# Fitting a minibinder to a YpoC-like domain

How does a small protein hold a surface where greasy side chains sit among charged ones? That is the problem posed by this largely helical site on a YpoC-like domain-containing protein from Fervidibacillus. Covering its nonpolar patches means also accommodating their acidic and basic neighbours. Every structure and binding effect here is computed, and none is measured.

The target: MKKVPELDDPLFYVEKFLPKDFFLPDYDYYVFHSSQQPWLEGEKALKEILKQWEENKRVLEPLFKRRETEEVKKVMIASIALFLQYLFWSNEQPVNLNVLKDQVNQLKVKPINAMERLGFIMNRPMLHHSYIQLKELFVEQEKAYYKYLTIKKRL

The starting 84-residue binder: MSFLEKKKEFEKYLKEVEKRALGEGSEKLEKLAEFLAENPGLFYQYQGKIYEKLEKKGIKKEKIEEVLAELRKLIKEEWEKKEQ

Computed backbone of the complex, before any changes:
Amino acid sequence: MKKVPELDDPLFYVEKFLPKDFFLPDYDYYVFHSSQQPWLEGEKALKEILKQWEENKRVLEPLFKRRETEEVKKVMIASIALFLQYLFWSNEQPVNLNVLKDQVNQLKVKPINAMERLGFIMNRPMLHHSYIQLKELFVEQEKAYYKYLTIKKRL
Amino acid sequence: MSFLEKKKEFEKYLKEVEKRALGEGSEKLEKLAEFLAENPGLFYQYQGKIYEKLEKKGIKKEKIEEVLAELRKLIKEEWEKKEQ
Repeated sequence: MKKVPELDDPLFYVEKFLPKDFFLPDYDYYVFHSSQQPWLEGEKALKEILKQWEENKRVLEPLFKRRETEEVKKVMIASIALFLQYLFWSNEQPVNLNVLKDQVNQLKVKPINAMERLGFIMNRPMLHHSYIQLKELFVEQEKAYYKYLTIKKRL
Repeated sequence: MSFLEKKKEFEKYLKEVEKRALGEGSEKLEKLAEFLAENPGLFYQYQGKIYEKLEKKGIKKEKIEEVLAELRKLIKEEWEKKEQ
């Protein structure tokens, strides 16, 4: 498996995970120079990410209730990956985790205090509070994206 | 295998998961587990799609959770085989 600096975060190596398992279109772009660039396809790719997130919330709710911490962690890692795709793709670029703080600081469309909040969630993905924060981040990013689209349309 | 090809491959197995949830035998559930063991992020990102599809078929939440737990067990068993 080729190591990709832009996707090389320790969080996505937990258990048998590899970054390519979560960031397949981004991985294909960096490694194989795929012409598939969903971050340039507008709302369609972003709506698919949000649909997957809604579906993952359905899985997470009973896992949290039953305190199945190991499975919670795995689904939360996958859900954090979805948010990272949503965040970067909202800004019309592929996921780039290389010095994540710098990458997030450069993004135009992002939640307030995004890096601090992401840092907390990525450090403690199994906590119920991390799940609450992740839900808030998705809602805020969606609002920020549609505000951006409205402004872009008027120009 | 590209992202689109992996997604299409996963979709082929959704019918087998449905059969298992309905109490029918499934010849290909272990092949699905082998595929997902090699693509665990795909499973953990898409198991919610399994949940939604089974729920729309009227399958009770408790049964859906049992089927998902069975898949997680089979995937873990595949990982243990590869460590040998």

Each round makes replacements in the parent sequence, the best design up to that point.

## Helix 3 and the flanking helices

Q: Round 1 changes the binder's G to I at position 48 and E to V at position 52. G48 grazes target E55, N56 and V59, and E52 sits near the like-charged target E55. Does the binder hold on any differently?

A: Yes, its predicted hold is far weaker, and no reliable bound structure emerges. Isoleucine may not fit where glycine did, though either replacement could be responsible.

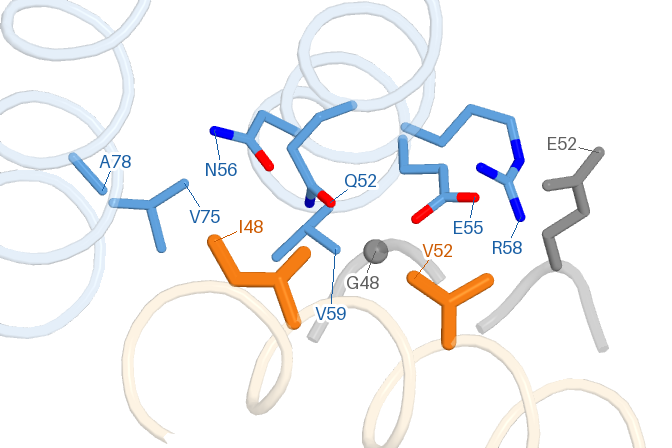
G to I at 48 and E to V at 52 near target E55, N56 and V59, with old side chains gray, new ones orange and target residues blue. Only one of the repeated predictions is pictured each time, with dashes for its possible hydrogen bonds; the text goes by what most predictions agree on, which may be fewer bonds.

Q: Round 2 changes F to Y at position 3, L to R at position 4 and E to F at position 65. F3 rests on target L24 and P25, with a backbone hydrogen bond to D28. L4 brushes target Q36, while E65 lies against P62 and pairs with R66. Good idea or bad?

A: Good idea: predicted affinity rises, and this becomes the parent sequence. Y3 adds target P38 but loses the D28 bond, R4 forms a salt bridge with target E41, and F65 lies against target L63, R66 and E68. Binder G41 also gains a backbone hydrogen bond to target D21. Wider packing and charge pairing may both contribute.

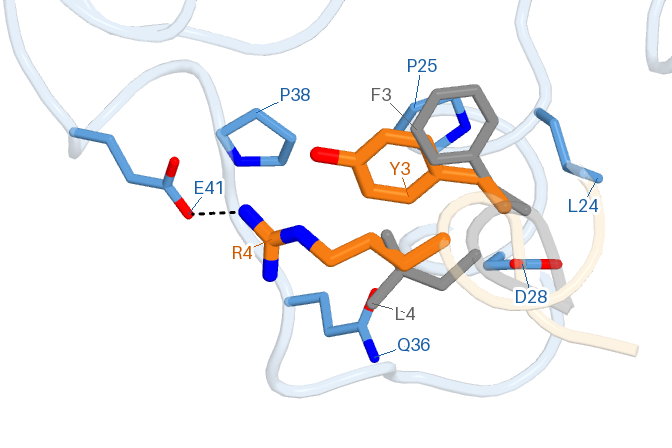
F to Y at 3 and L to R at 4, with target L24, P25, P38 and E41.

Q: Round 3 changes L to G at position 42, E to R at position 52 and E to R at position 83. L42 skims target D21, E52 pairs with target K51 and touches E55, and E83 pairs with target K16. Is this a worse binder than the parent sequence?

A: Yes, far worse in the prediction, with no dependable placement. Both arginines put positive charge near target lysines, and glycine may loosen helix 3, but these effects cannot be separated.

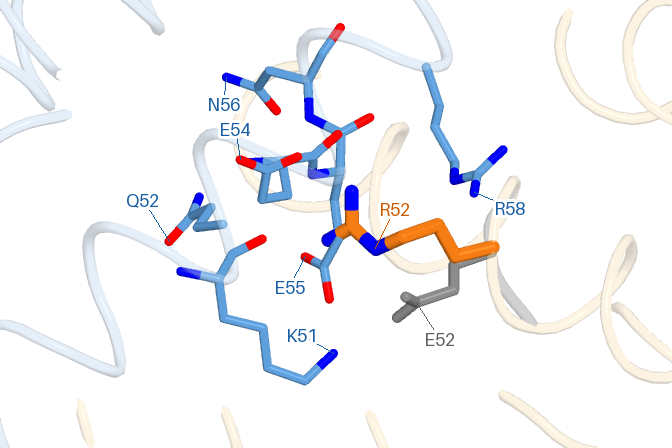
E to R at 52, laid onto the earlier design's pose, near target K51, E55 and R58.

Q: I can only afford variants that improve binding. Round 4 changes Q to I at position 45, which lightly touches target D21, Q52 and N56. Does it qualify?

A: It doesn't; predicted binding goes down. I45 makes a backbone hydrogen bond to target Q52, but binder G41 loses its bond to D21 and binder Y44 stops packing against target E71. A branched, nonpolar side chain may sit awkwardly among these polar neighbours.

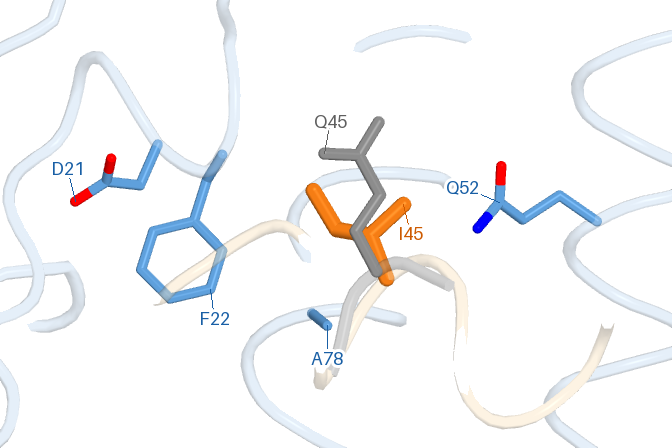
Q to I at 45, with target D21, F22, Q52 and A78.

## Helix 1 and the patch at target V59

Q: Round 5 changes Y to M at position 3, where the ring covers target L24, P25 and P38. Plainly, does that help or harm?

A: It harms predicted binding severely, leaving no trustworthy pose. Methionine is greasy too, so the patch probably favors a broad, rigid ring over a flexible chain.

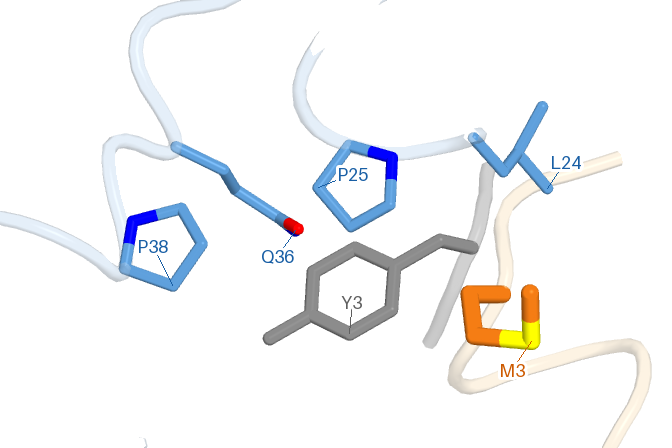
Y to M at 3, with target L24, P25, Q36 and P38.

Q: Round 6 changes R to T at position 4, the salt-bridge partner of target E41. Does the grip change?

A: Yes, it is predicted to weaken. T4 only grazes target Q36, and is presumably too short, as well as uncharged, to stand in for arginine.

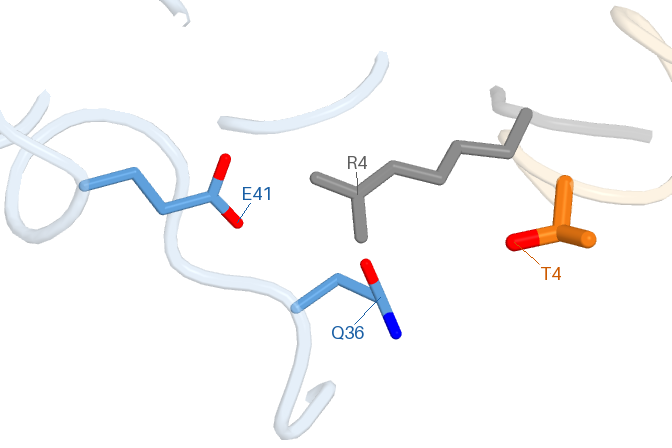
R to T at 4, with target Q36 and E41.

Q: Round 7 changes Q to R at position 47, which leans on target V59. Good idea or bad?

A: Bad idea: predicted binding drops sharply, and the complex cannot be modelled with confidence. A longer, charged side chain may be hard to bury beside valine.

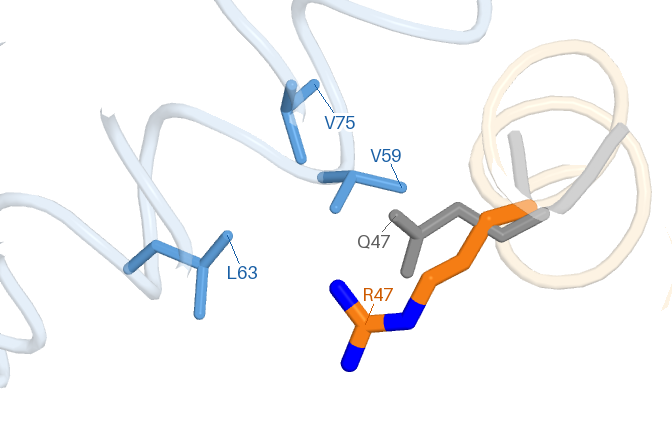
Q to R at 47, laid onto the earlier design's pose, near target V59, L63 and V75.

## The binder's aromatic contacts

Q: Round 8 changes W to Y at position 79, which lies against target K16. Does this bind worse than the parent sequence?

A: No, it is predicted to bind far better and becomes the parent sequence. Y79 still lies against K16. Elsewhere, binder Q45 meets target F22 and binder K49 pairs with target E55. The smaller ring may let the binder settle differently, but the contacts do not explain so large a gain.

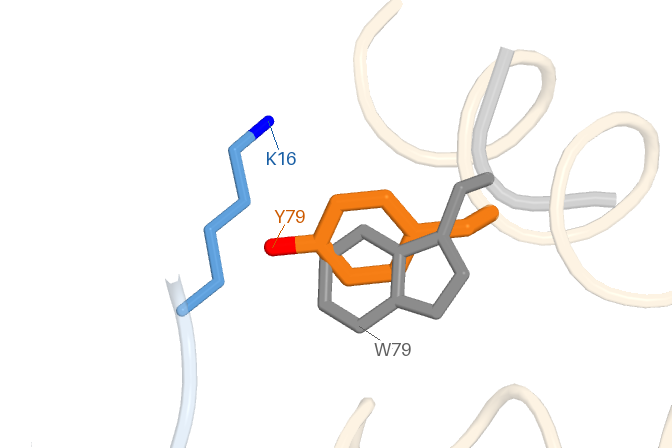
W to Y at 79, with target K16.

Q: Round 9 changes Y to F at position 3, Y to W at position 44 and F to V at position 65. Y3 covers target L24, P25 and P38. Y44 nestles among target F17, E71, K74 and V75, hydrogen bonding to E71, and F65 covers target P62, L63 and R66. Does this earn a place in my budget?

A: It doesn't; predicted binding plunges, with no reliable pose. The starting design docks with F3, so suspicion falls more on the bulkier W44, which lacks tyrosine's hydroxyl, or the smaller V65.

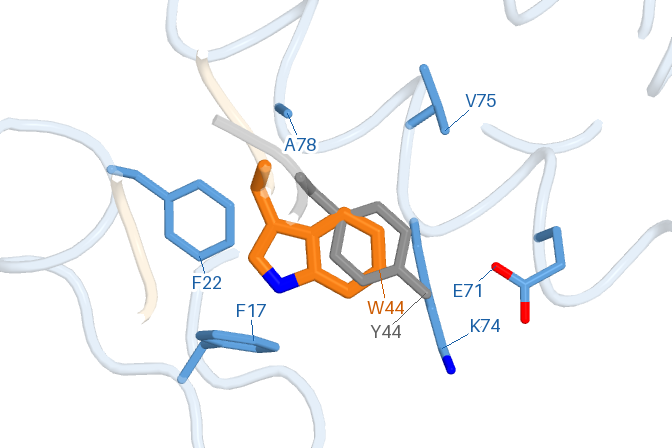
Y to W at 44, with target F17, E71, K74 and V75.

Q: Round 10 changes Y to K at position 3, R to K at position 4 and E to L at position 52. Y3 sits on the target's L24 patch, R4 now pairs with target E41 and E48, and E52 pairs with target K51. Help or harm?

A: Harm, and a great deal of it in the prediction, which finds no convincing complex. Losing the ring at position 3 could suffice, as round 5 suggests, so this says little about K4 or L52.

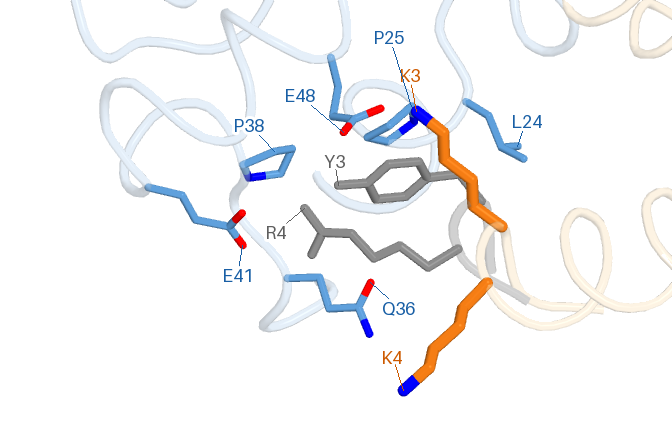
Y to K at 3 and R to K at 4, with target L24, P25, P38, E41 and E48.

## Around target D21, E71 and N56

Q: Round 11 changes G to H at position 41, whose backbone hydrogen bonds to target D21. Does the binder hold on differently?

A: Yes, the predicted hold is far weaker, and its position becomes uncertain. A side chain here probably obstructs the backbone's close approach.

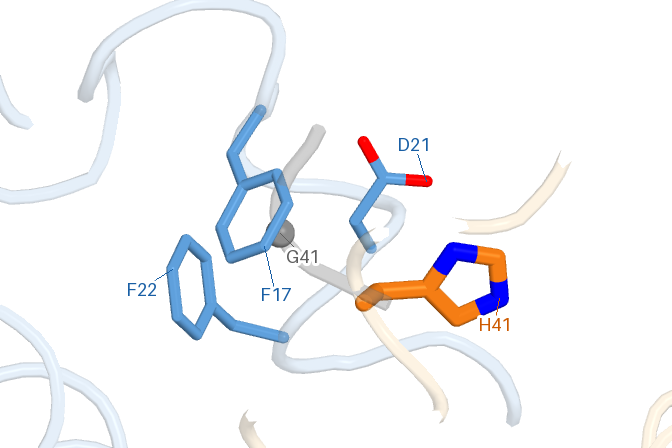
G to H at 41, with target F17, D21 and F22.

Q: Round 12 changes R to K at position 72, which lies against target E71 and forms a salt bridge with it. Good idea or bad?

A: Neither, really. Predicted binding holds steady, and the parent sequence stays. K72 keeps the bridge without the packing, while binder Y79 and E83 lose target K16. Positive charge seems to matter more here than shape.

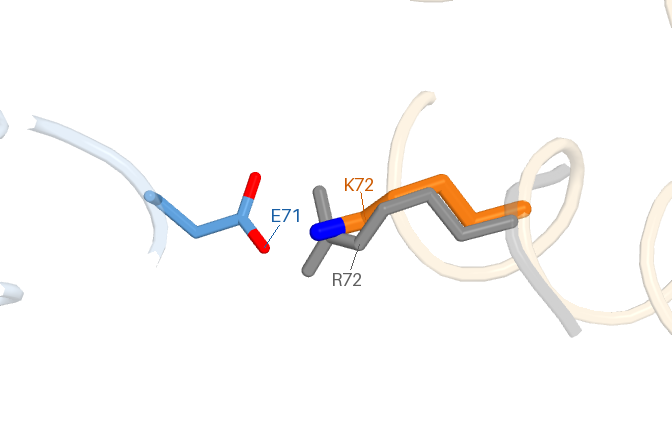
R to K at 72, with target E71.

Q: Round 13 changes N to R at position 39, a loop residue that touches and hydrogen bonds to target D21. Is the result a worse binder?

A: No, it is predicted to bind about the same, and is not kept. R39 forms a salt bridge with D21 and reaches target L18, while binder Y79 loses target K16. Trading one polar link for another may gain little.

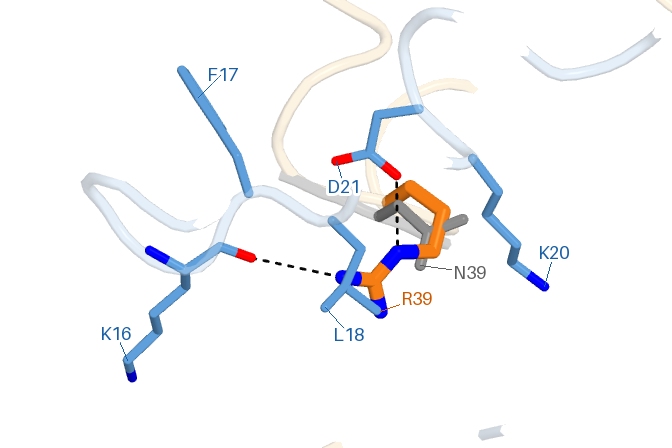
N to R at 39, with target K16, L18 and D21.

Q: Round 14 changes G to S at position 48, which just brushes target E55, N56 and V59. Does it qualify for my budget?

A: It doesn't; predicted binding falls steeply, with no credible pose. Even serine appears too large, which fits the isoleucine result in round 1. Glycine's sparse contacts can conceal a tight fit.

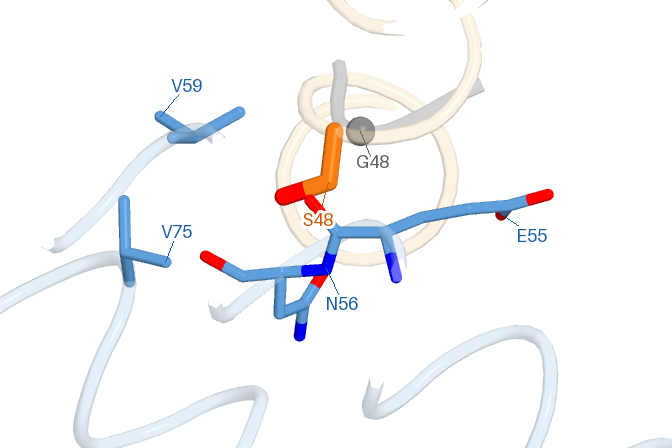
G to S at 48, laid onto the earlier design's pose, near target E55, N56, V59 and V75.

## Helix 3 and its polar neighbours

Q: Round 15 changes K to E at position 31 and E to S at position 52. K31 has no lasting target contact. E52 pairs with target K51 but also presses against target E55. Does this help or harm?

A: It helps predicted binding and becomes the parent sequence. E31 stays clear of the target, S52 only skims target E55 and R58, and binder K7 and K49 lose salt bridges to target E48 and E55. Relief of acid-to-acid repulsion is plausible, although position 31 could contribute indirectly.

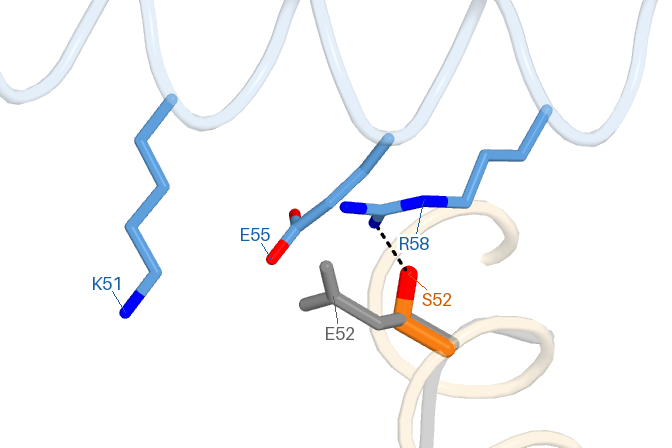
E to S at 52, with target K51, E55 and R58.

Q: Round 16 changes G to T at position 41, again at the backbone link to target D21. Any difference in hold?

A: Yes, the modelled hold is far weaker, with no secure placement. Threonine and histidine differ in shape yet fare alike, suggesting a lack of room.

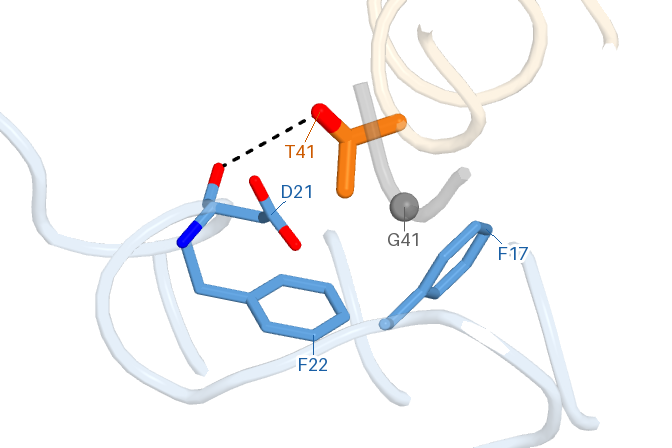
G to T at 41, with target F17, D21 and F22.

Q: Round 17 changes S to L at position 2, Y to H at position 51 and E to A at position 55. S2 grazes target L24, D28 and Q36, Y51 spans target R58, V59 and P62, and binder E55 brushes R58. Good idea or bad?

A: Bad idea; predicted binding drops. L2 meets target D28, but H51 keeps only V59, A55 loses touch, and binder Q45 gives up its hydrogen bonds to target Q52. Reduced coverage at position 51 is a possible cause, untested alone.

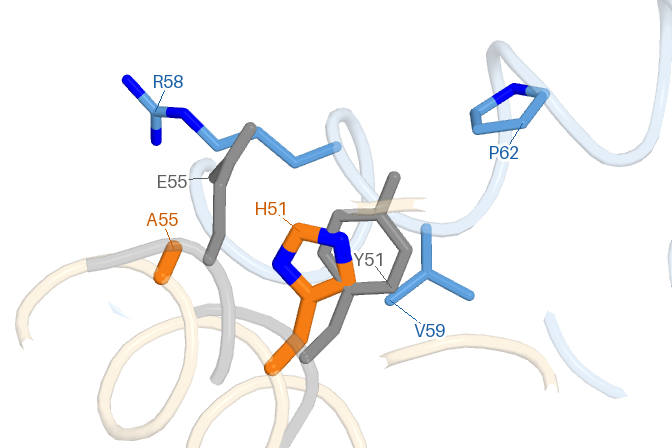
Y to H at 51 and E to A at 55, with target R58, V59 and P62.

## The whole interface

The best design comes from round 15 and carries Y3, R4, E31, S52, F65 and Y79. It is predicted to bind far better than the start, with a confidently modelled interface.

Its sequence: MSYREKKKEFEKYLKEVEKRALGEGSEKLEELAEFLAENPGLFYQYQGKIYSKLEKKGIKKEKIFEVLAELRKLIKEEYEKKEQ

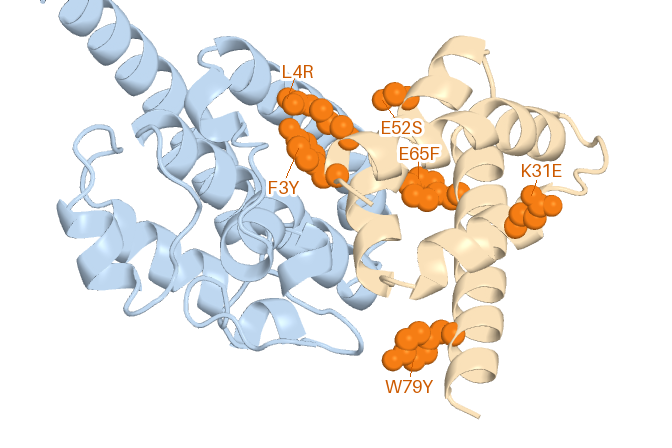
The final complex, with the target pale blue, the binder pale orange and side chains that differ from the start as orange spheres.

The predictions favor a binder whose helix 3 lies close to the target, with glycines at 41 and 48 and glutamines at 45 and 47. They favor an aromatic ring at 3 over target L24, P25 and P38, and tyrosine over tryptophan at 79 beside target K16. Binder Y44 between target F17 and V75, Y51 over V59 and F65 over L63 also carry the interface, though none is tested alone.

Positive charge suits binder position 4, facing target E41, and position 72, facing target E71. Small, neutral serine may suit 52, and either asparagine or arginine serves at 39. The predictions argue against adding side chains at 41 or 48, removing the ring at 3, shortening R4, or placing isoleucine at 45 or arginine at 47.